# Interface edits in a minibinder for a Mor transcription activator domain-containing protein

The target was a Mor transcription activator domain-containing protein from Ruminococcus sp., and the sequence used may be a single domain of it.

Target sequence: MRNITIEQLHGEQKEIAEIIGLEAYQKLSQHYSGCSIYIGKCEQIDRCQRDAEIRQKFNGNNYKQLATEYGLSEFTIRKIVKK

Its site comprised a strand running from C35 to K41, helical surfaces on either side in the sequence, and the connecting loops. The binder was a 94-residue minibinder, with helix 1 and strands 2 and 3 facing this site.

Starting design: SELKRKFREFLKFMIEEVIELAKRRPKSFEELKEFREELEEFARELKKEAKYKVKEFEVEVNVEQSGDTVSLSILLKAKGLPPWLIQLRVRASQ

This is the structural model for those sequences.
């Protein structure tokens, strides 16, 4: 298995690894079938649930479809998926 | 600062606990009910732990179920620090 160093991480991923340690971060990055864990900065649960759904549905190009579906501007969709 | 240090330690504690919960994910609808009850108990204990140990923390915990999927959402807040969200989502359809 490849070992990850903190220097290879960026943004919120790096911050998480610094908080919990690299060992726990590697356990976190393992995905079990039917299970997912999300960690990130967020002010409100409902907003972040919405944003996570948008990120899951984003296919690289469907900004307009997502904007219409969620009642948001395309600019807002771009900000959500860029993170 | 002392608040920031305690905030990061509690965040670490929560993440480690969520990882352990994920390892015990259910394999059937019957196990999903028991798993949800385990998440609800964790939510209650987490609220007590945060309030008892550091009064400056605010913890919002939500456990939801939709069909074969159960989710746990934890939002940890403290004055002057960015809030952090931890979400565990588990589907029992294997």

Nothing was assayed, and all structures and effects on binding were computed. Each round applied one or more edits to the current lead, initially the starting design, and was judged against it.

## Helix 1 and its surroundings

Round 1 combined K12->V, R25->Y and L88->H, and the complex was predicted to weaken. The variant could not be placed on the target with confidence, so its contacts were unknown. In the lead, binder K12 lay against target I20, and binder R25 rested on target Y32 while hydrogen-bonding to the backbone of S33. Binder L88 grazed target C35, S36 and I37. Disturbing any of these could have been responsible.

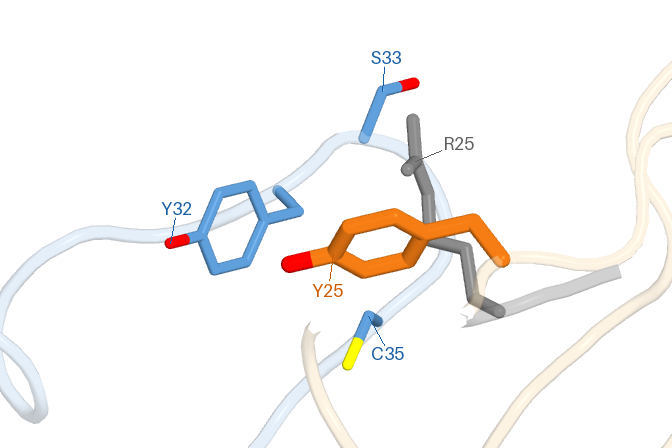
R25->Y near target Y32, S33 and C35, with the variant laid onto the earlier pose; in close-ups the old side chain is gray, the new one orange and target residues blue. Dashes in these pictures mark polar contacts in a single prediction; some don't hold up in repeat predictions, and the text doesn't count them.

For round 2, with V18->I, E37->R and Q87->A, the predicted binding verdict was steady, and the edits were not kept. Binder position 18 packed against target I37 as either valine or isoleucine, and binder position 37 had no stable contact in either form. Alanine at 87 retained the main-chain hydrogen bond to target Y38, the only contact that Q87 made in this lead.

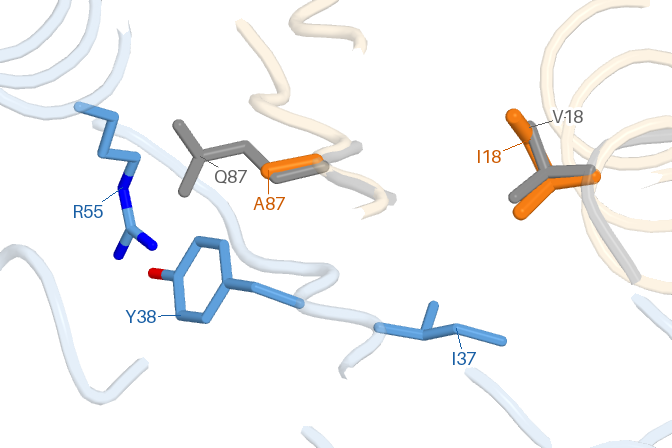
Q87->A and V18->I near target I37, Y38 and R55, with the old binder laid onto the new pose.

In the K23->E variant of round 3, the modelled interaction was strengthened, and this design became the current lead. Binder K23 had placed a positive charge close to target K27. Glutamate removed that pairing and still packed against target Y32, so relief of repulsion was the likely benefit. Elsewhere, binder I19 gained contact with target A24, and binder L75 lost contact with target C42.

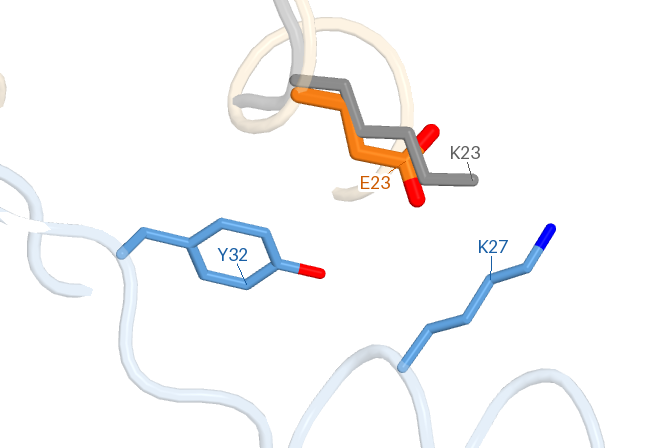
K23->E beside target K27 and Y32, with the old binder laid onto the new pose.

Round 4 introduced E16->L, F57->P and S73->A, which together were predicted to strengthen the complex and were all carried forward. Binder E16 had only brushed target I20, whereas leucine packed against it, a better chemical match for a nonpolar surface. Position 57, in a binder loop, made no stable contact before or after. On strand 2, alanine gave up the hydrogen bond that S73 had formed with target Q56, although binder E64 now packed against that residue. Binder R8 also gained a hydrogen bond to the backbone of target E18. The leucine offered a plausible explanation, but its effect was not isolated.

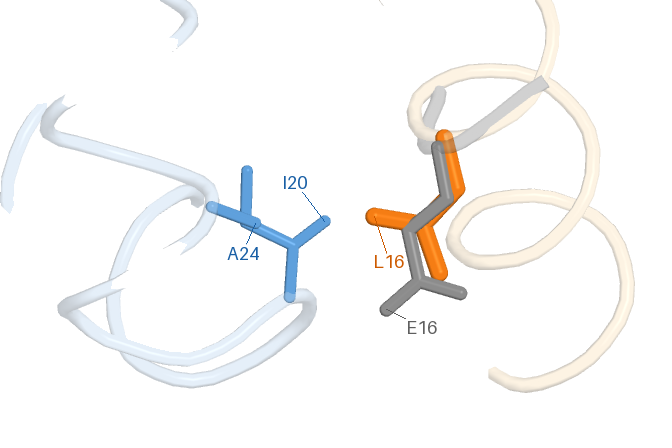
E16->L beside target I20 and A24.

The computed verdict on round 5, comprising I15->V, I19->R and E23->M, was much worse binding. Binder I19 had sat against target A24, K27 and L28. Arginine retained only K27 of these and added a hydrogen bond to target Y32. Valine at 15 kept target I20 and I39 and added L28, while methionine at 23 stayed on Y32. Binder R25 lost its packing on Y32. A positive charge on a largely nonpolar patch beside a lysine was a likely cost, though the other edits may have contributed.

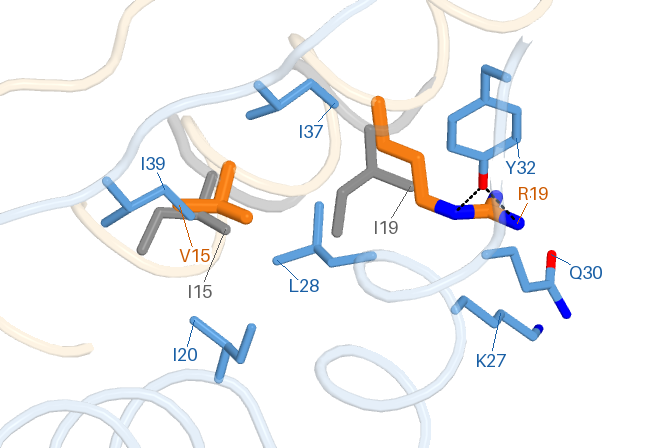
I19->R and I15->V among target I20, K27, L28, Q30, Y32, I37 and I39.

## Helix 2

In the K53->L variant of round 6, the predicted interaction was essentially preserved, and the lead was unchanged. Neither side chain made a lasting contact with the target, so the added hydrophobicity apparently had nothing to engage.

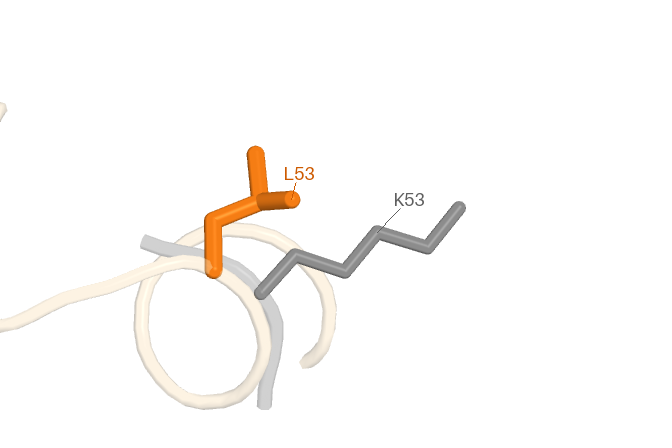
K53->L, with no target residue close enough to be drawn.

## The strands and the adjoining helix 1 contacts

Owing to L85->M and R89->N in round 7, the modelled complex strengthened, and this variant became the current lead. Like leucine, binder M85 packed against target Y38, C48 and A52 and formed a main-chain hydrogen bond with G40. Binder N89 kept the main-chain bond to target S36, but lost the arginine's packing on R55 and its hydrogen bonds to the backbones of R55 and F58. Binder W84 gained contact with target E12. These contacts did not readily explain the gain. The flexible methionine may have fitted better, or removing an arginine from beside target R55 may have eased repulsion.

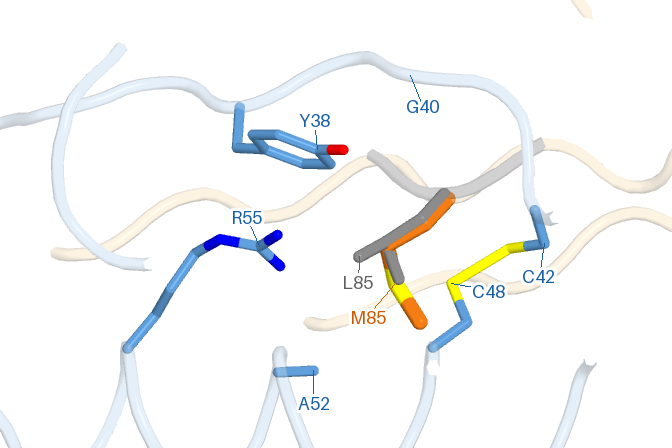
L85->M among target Y38, G40, C42, C48, A52 and R55.

Round 8 tested R8->T, E23->K and Q87->M, and the predicted verdict was far worse. In this lead, the side chain of binder Q87 packed against target A52 and R55 and hydrogen-bonded to R55 and the backbone of A52. Methionine packed against target Y38 and A52 but made neither side-chain bond. Lysine at 23 stayed on target Y32 while restoring the charge removed in round 3, and threonine at 8 packed against target I19. Binder E64 and S71 also lost contacts with target Q56. The missing hydrogen bonds and the restored charge probably both mattered.

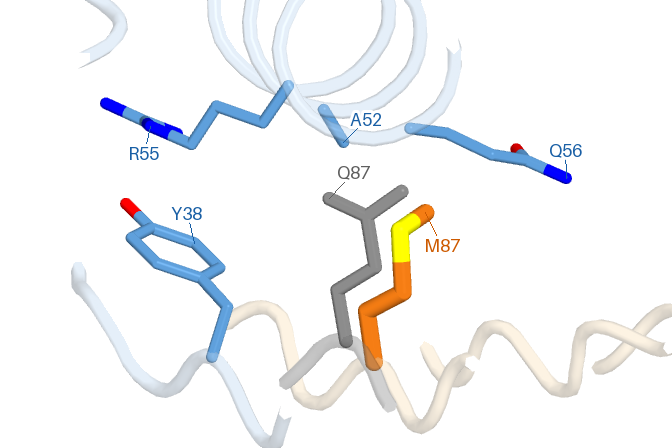
Q87->M near target Y38, A52, R55 and Q56.

In the round 9 variant, carrying E23->D and Q87->S, the computed interaction was weakened. Both edits shortened a side chain. Aspartate kept the negative charge but no longer reached target Y32, and binder A22 lost that contact too. Serine retained only the main-chain bond to target Y38. Similar polarity thus appeared insufficient without the original length, though the two effects could not be separated.

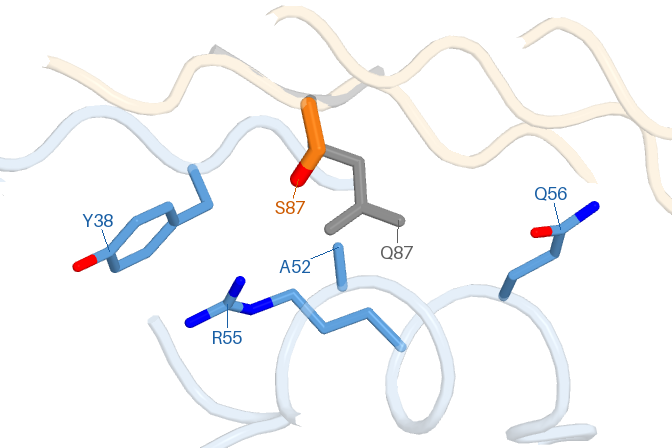
Q87->S near target Y38, A52, R55 and Q56.

With E60->Q and W84->S in round 10, the complex was predicted to weaken sharply. Binder W84, on strand 3, had spanned target E12, E15, I16, I39, G40 and K41, whereas serine merely grazed the last two. On strand 1, glutamine lost the hydrogen bond from binder E60 to target Q49, and binder M85 also lost contact with target A52. Removal of the broad indole ring was probably the larger cost, although it was not tested alone.

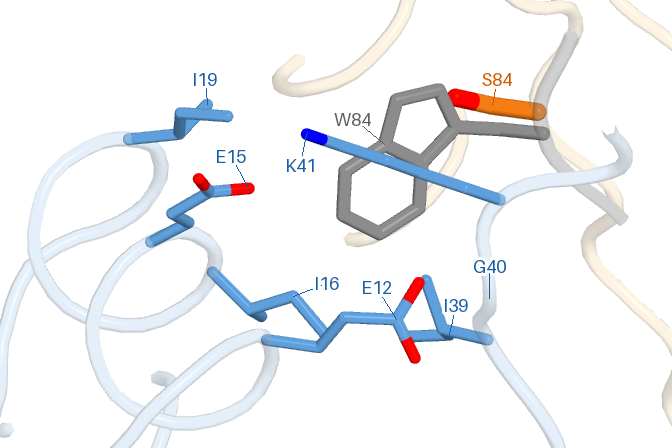
W84->S among target E12, E15, I16, I19, I39, G40 and K41.

For L75->A, M85->L and N89->R in round 11, the modelled binding verdict was much worse. Two of these edits reversed round 7. Binder L85 contacted target Q49 in place of A52, and binder R89 added packing against target Q56. Binder W84 lost target E12, and binder Q87 lost its bond to the backbone of target A52. On strand 2, alanine packed against target I45, which L75 had touched only lightly, so direct contact did not reveal any cost of that edit.

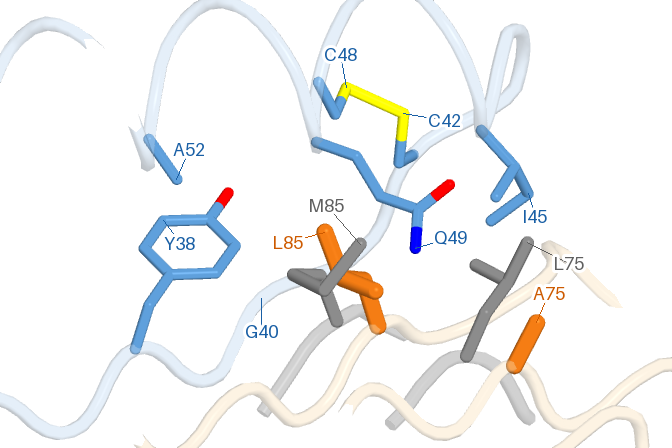
M85->L and L75->A near target Y38, G40, C42, I45, C48, Q49 and A52.

In the Q87->F variant of round 12, the predicted interaction was weakened. Phenylalanine kept the main-chain bond to target Y38 and packed against A52 and Q56, but could not replace the amide's hydrogen bonds to A52 and R55. The bond from binder E64 to target Q56 also disappeared. This single edit suggested that nonpolar bulk did not compensate for the polar contacts available in this lead.

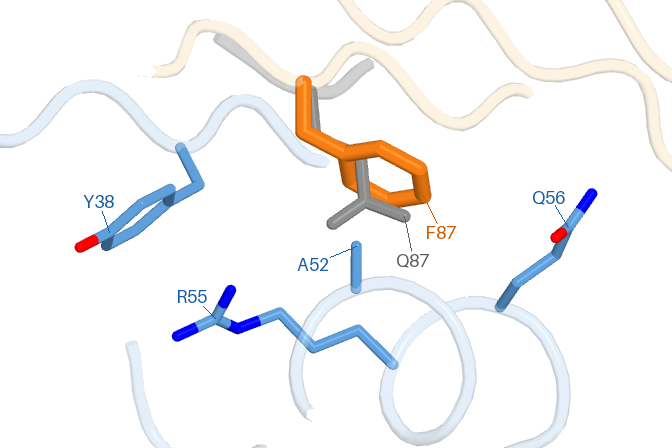
Q87->F near target Y38, A52, R55 and Q56.

Round 13 paired I19->Y with L88->R, and the complex was predicted to weaken greatly. No reliable binding geometry emerged. Binder I19 had packed against target A24, K27 and L28, and binder L88 against target C35. Both were replaced by larger, more polar residues, which may have crowded these surfaces. Each position had also been altered in an earlier unfavorable round, but neither was ever changed alone.

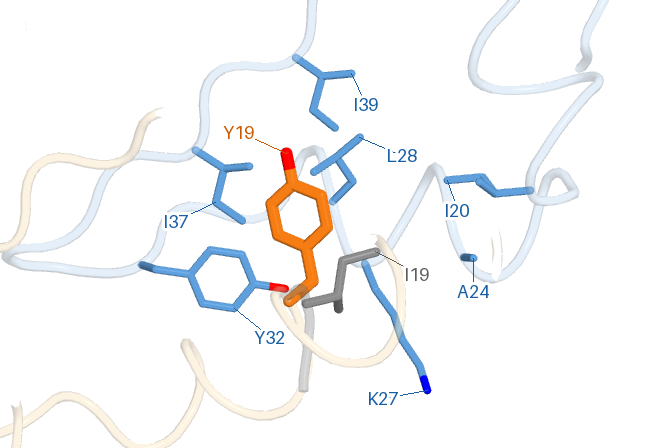
I19->Y near target I20, A24, K27, L28, Y32, I37 and I39, with the variant laid onto the earlier pose.

The computed verdict for I15->M and Q87->V in round 14 was worse binding. Binder M15 added target I16 and I19 to the existing contacts with I20 and I39. Binder V87 still packed against target A52 and R55 but formed no side-chain hydrogen bonds. Binder E23 gained a salt bridge with target K27, and binder N62 took over from E64 in bonding to target Q56. These gains apparently did not offset the losses, which included binder K12 on target I20 and binder A22 on target Y32.

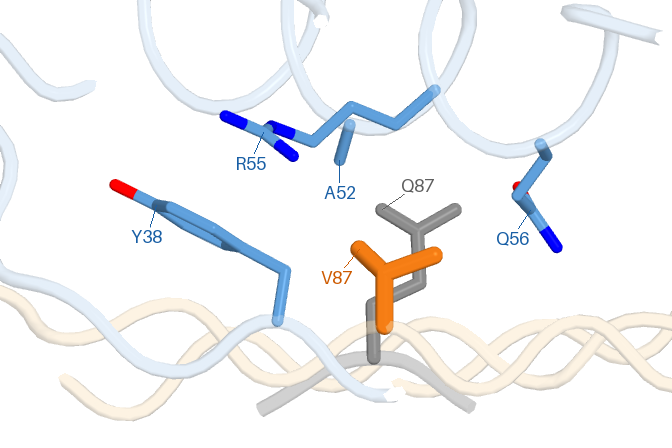
Q87->V near target Y38, A52, R55 and Q56.

In the L75->Q variant of round 15, the modelled interaction was greatly weakened. Binder L75 had only skimmed target C42, I45 and Q49, whereas glutamine packed against I45 and hydrogen-bonded to the backbones of C42 and E43. However, binder E64 lost its bond to target Q56 and came close to the like-charged target E53. Binder S71 lost target Q56, and binder I19 lost target A24. These scattered changes suggested that leucine helped to position the binder, and that new local bonds could not make up for its removal.

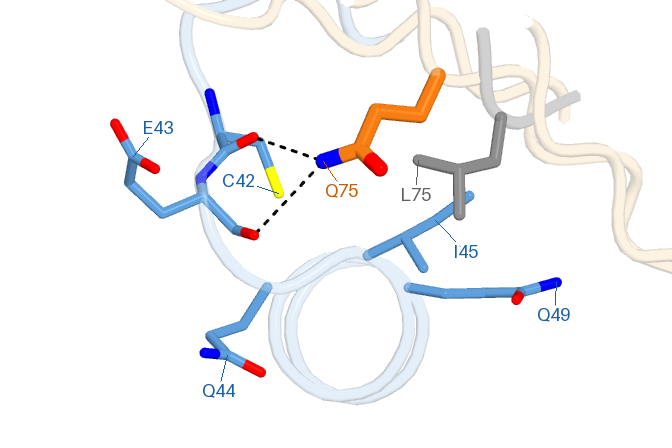
L75->Q near target C42, E43, Q44, I45 and Q49.

With E64->G and L75->H in round 16, the complex was predicted to weaken. Glycine on strand 1 abolished both the packing and the hydrogen bond to target Q56. Histidine packed against target I45, but binder K77 and P83 lost that residue, and binder M85 lost target C48. Replacing L75 again coincided with disturbed contacts elsewhere, although the glycine could also have accounted for the outcome.

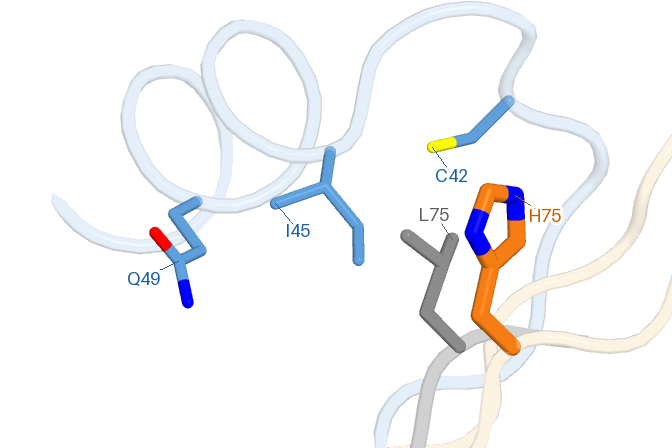
L75->H near target C42, I45 and Q49.

## The resulting interface

The best design was that of round 7, carrying E16->L, K23->E, F57->P, S73->A, L85->M and R89->N. It was predicted to bind far better than the starting design, with a confidently modelled interface.

Final design: SELKRKFREFLKFMILEVIELAERRPKSFEELKEFREELEEFARELKKEAKYKVKEPEVEVNVEQSGDTVSLAILLKAKGLPPWMIQLNVRASQ

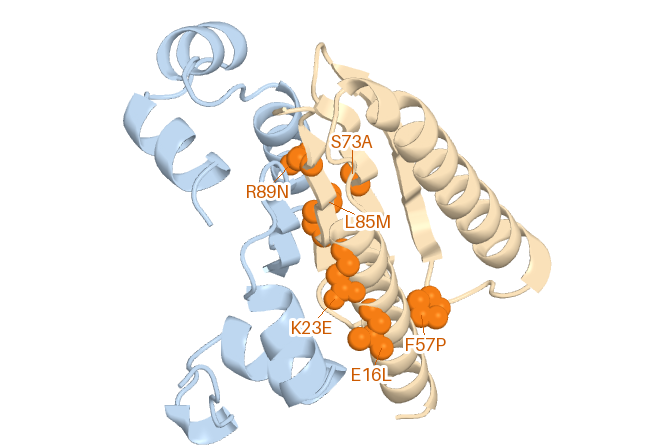
The whole final complex, with the target pale blue, the binder pale orange and side chains that differ from the start as orange spheres.

The predictions favored a binder strand paired along the target, with main-chain bonds from binder positions 83, 85, 87, 89 and 91 to target C42, G40, Y38, S36 and G34, respectively. Along it, they favored a large aromatic residue at 84, methionine at 85 together with asparagine at 89, and leucine at 88 against target C35. Glutamine suited position 87 once its side chain engaged target A52 and R55.

On binder helix 1, the preferred arrangement had aliphatic residues at 15, 16, 18 and 19 against target I20, A24, L28, I37 and I39. Glutamate at 23 reached target Y32 without repelling K27, and the neighboring binder R25 also rested on Y32. On the other strands, the models favored keeping L75 despite its slight contact, along with E60 and E64 as hydrogen-bond partners for target Q49 and Q56.

The predictions argued most directly against lysine at binder position 23, glutamine at 75 and phenylalanine at 87. Combined edits further cautioned against shrinking W84 or placing bulky polar residues at 19 and 88. Additional contacts were not enough to improve predicted binding when established ones were lost elsewhere.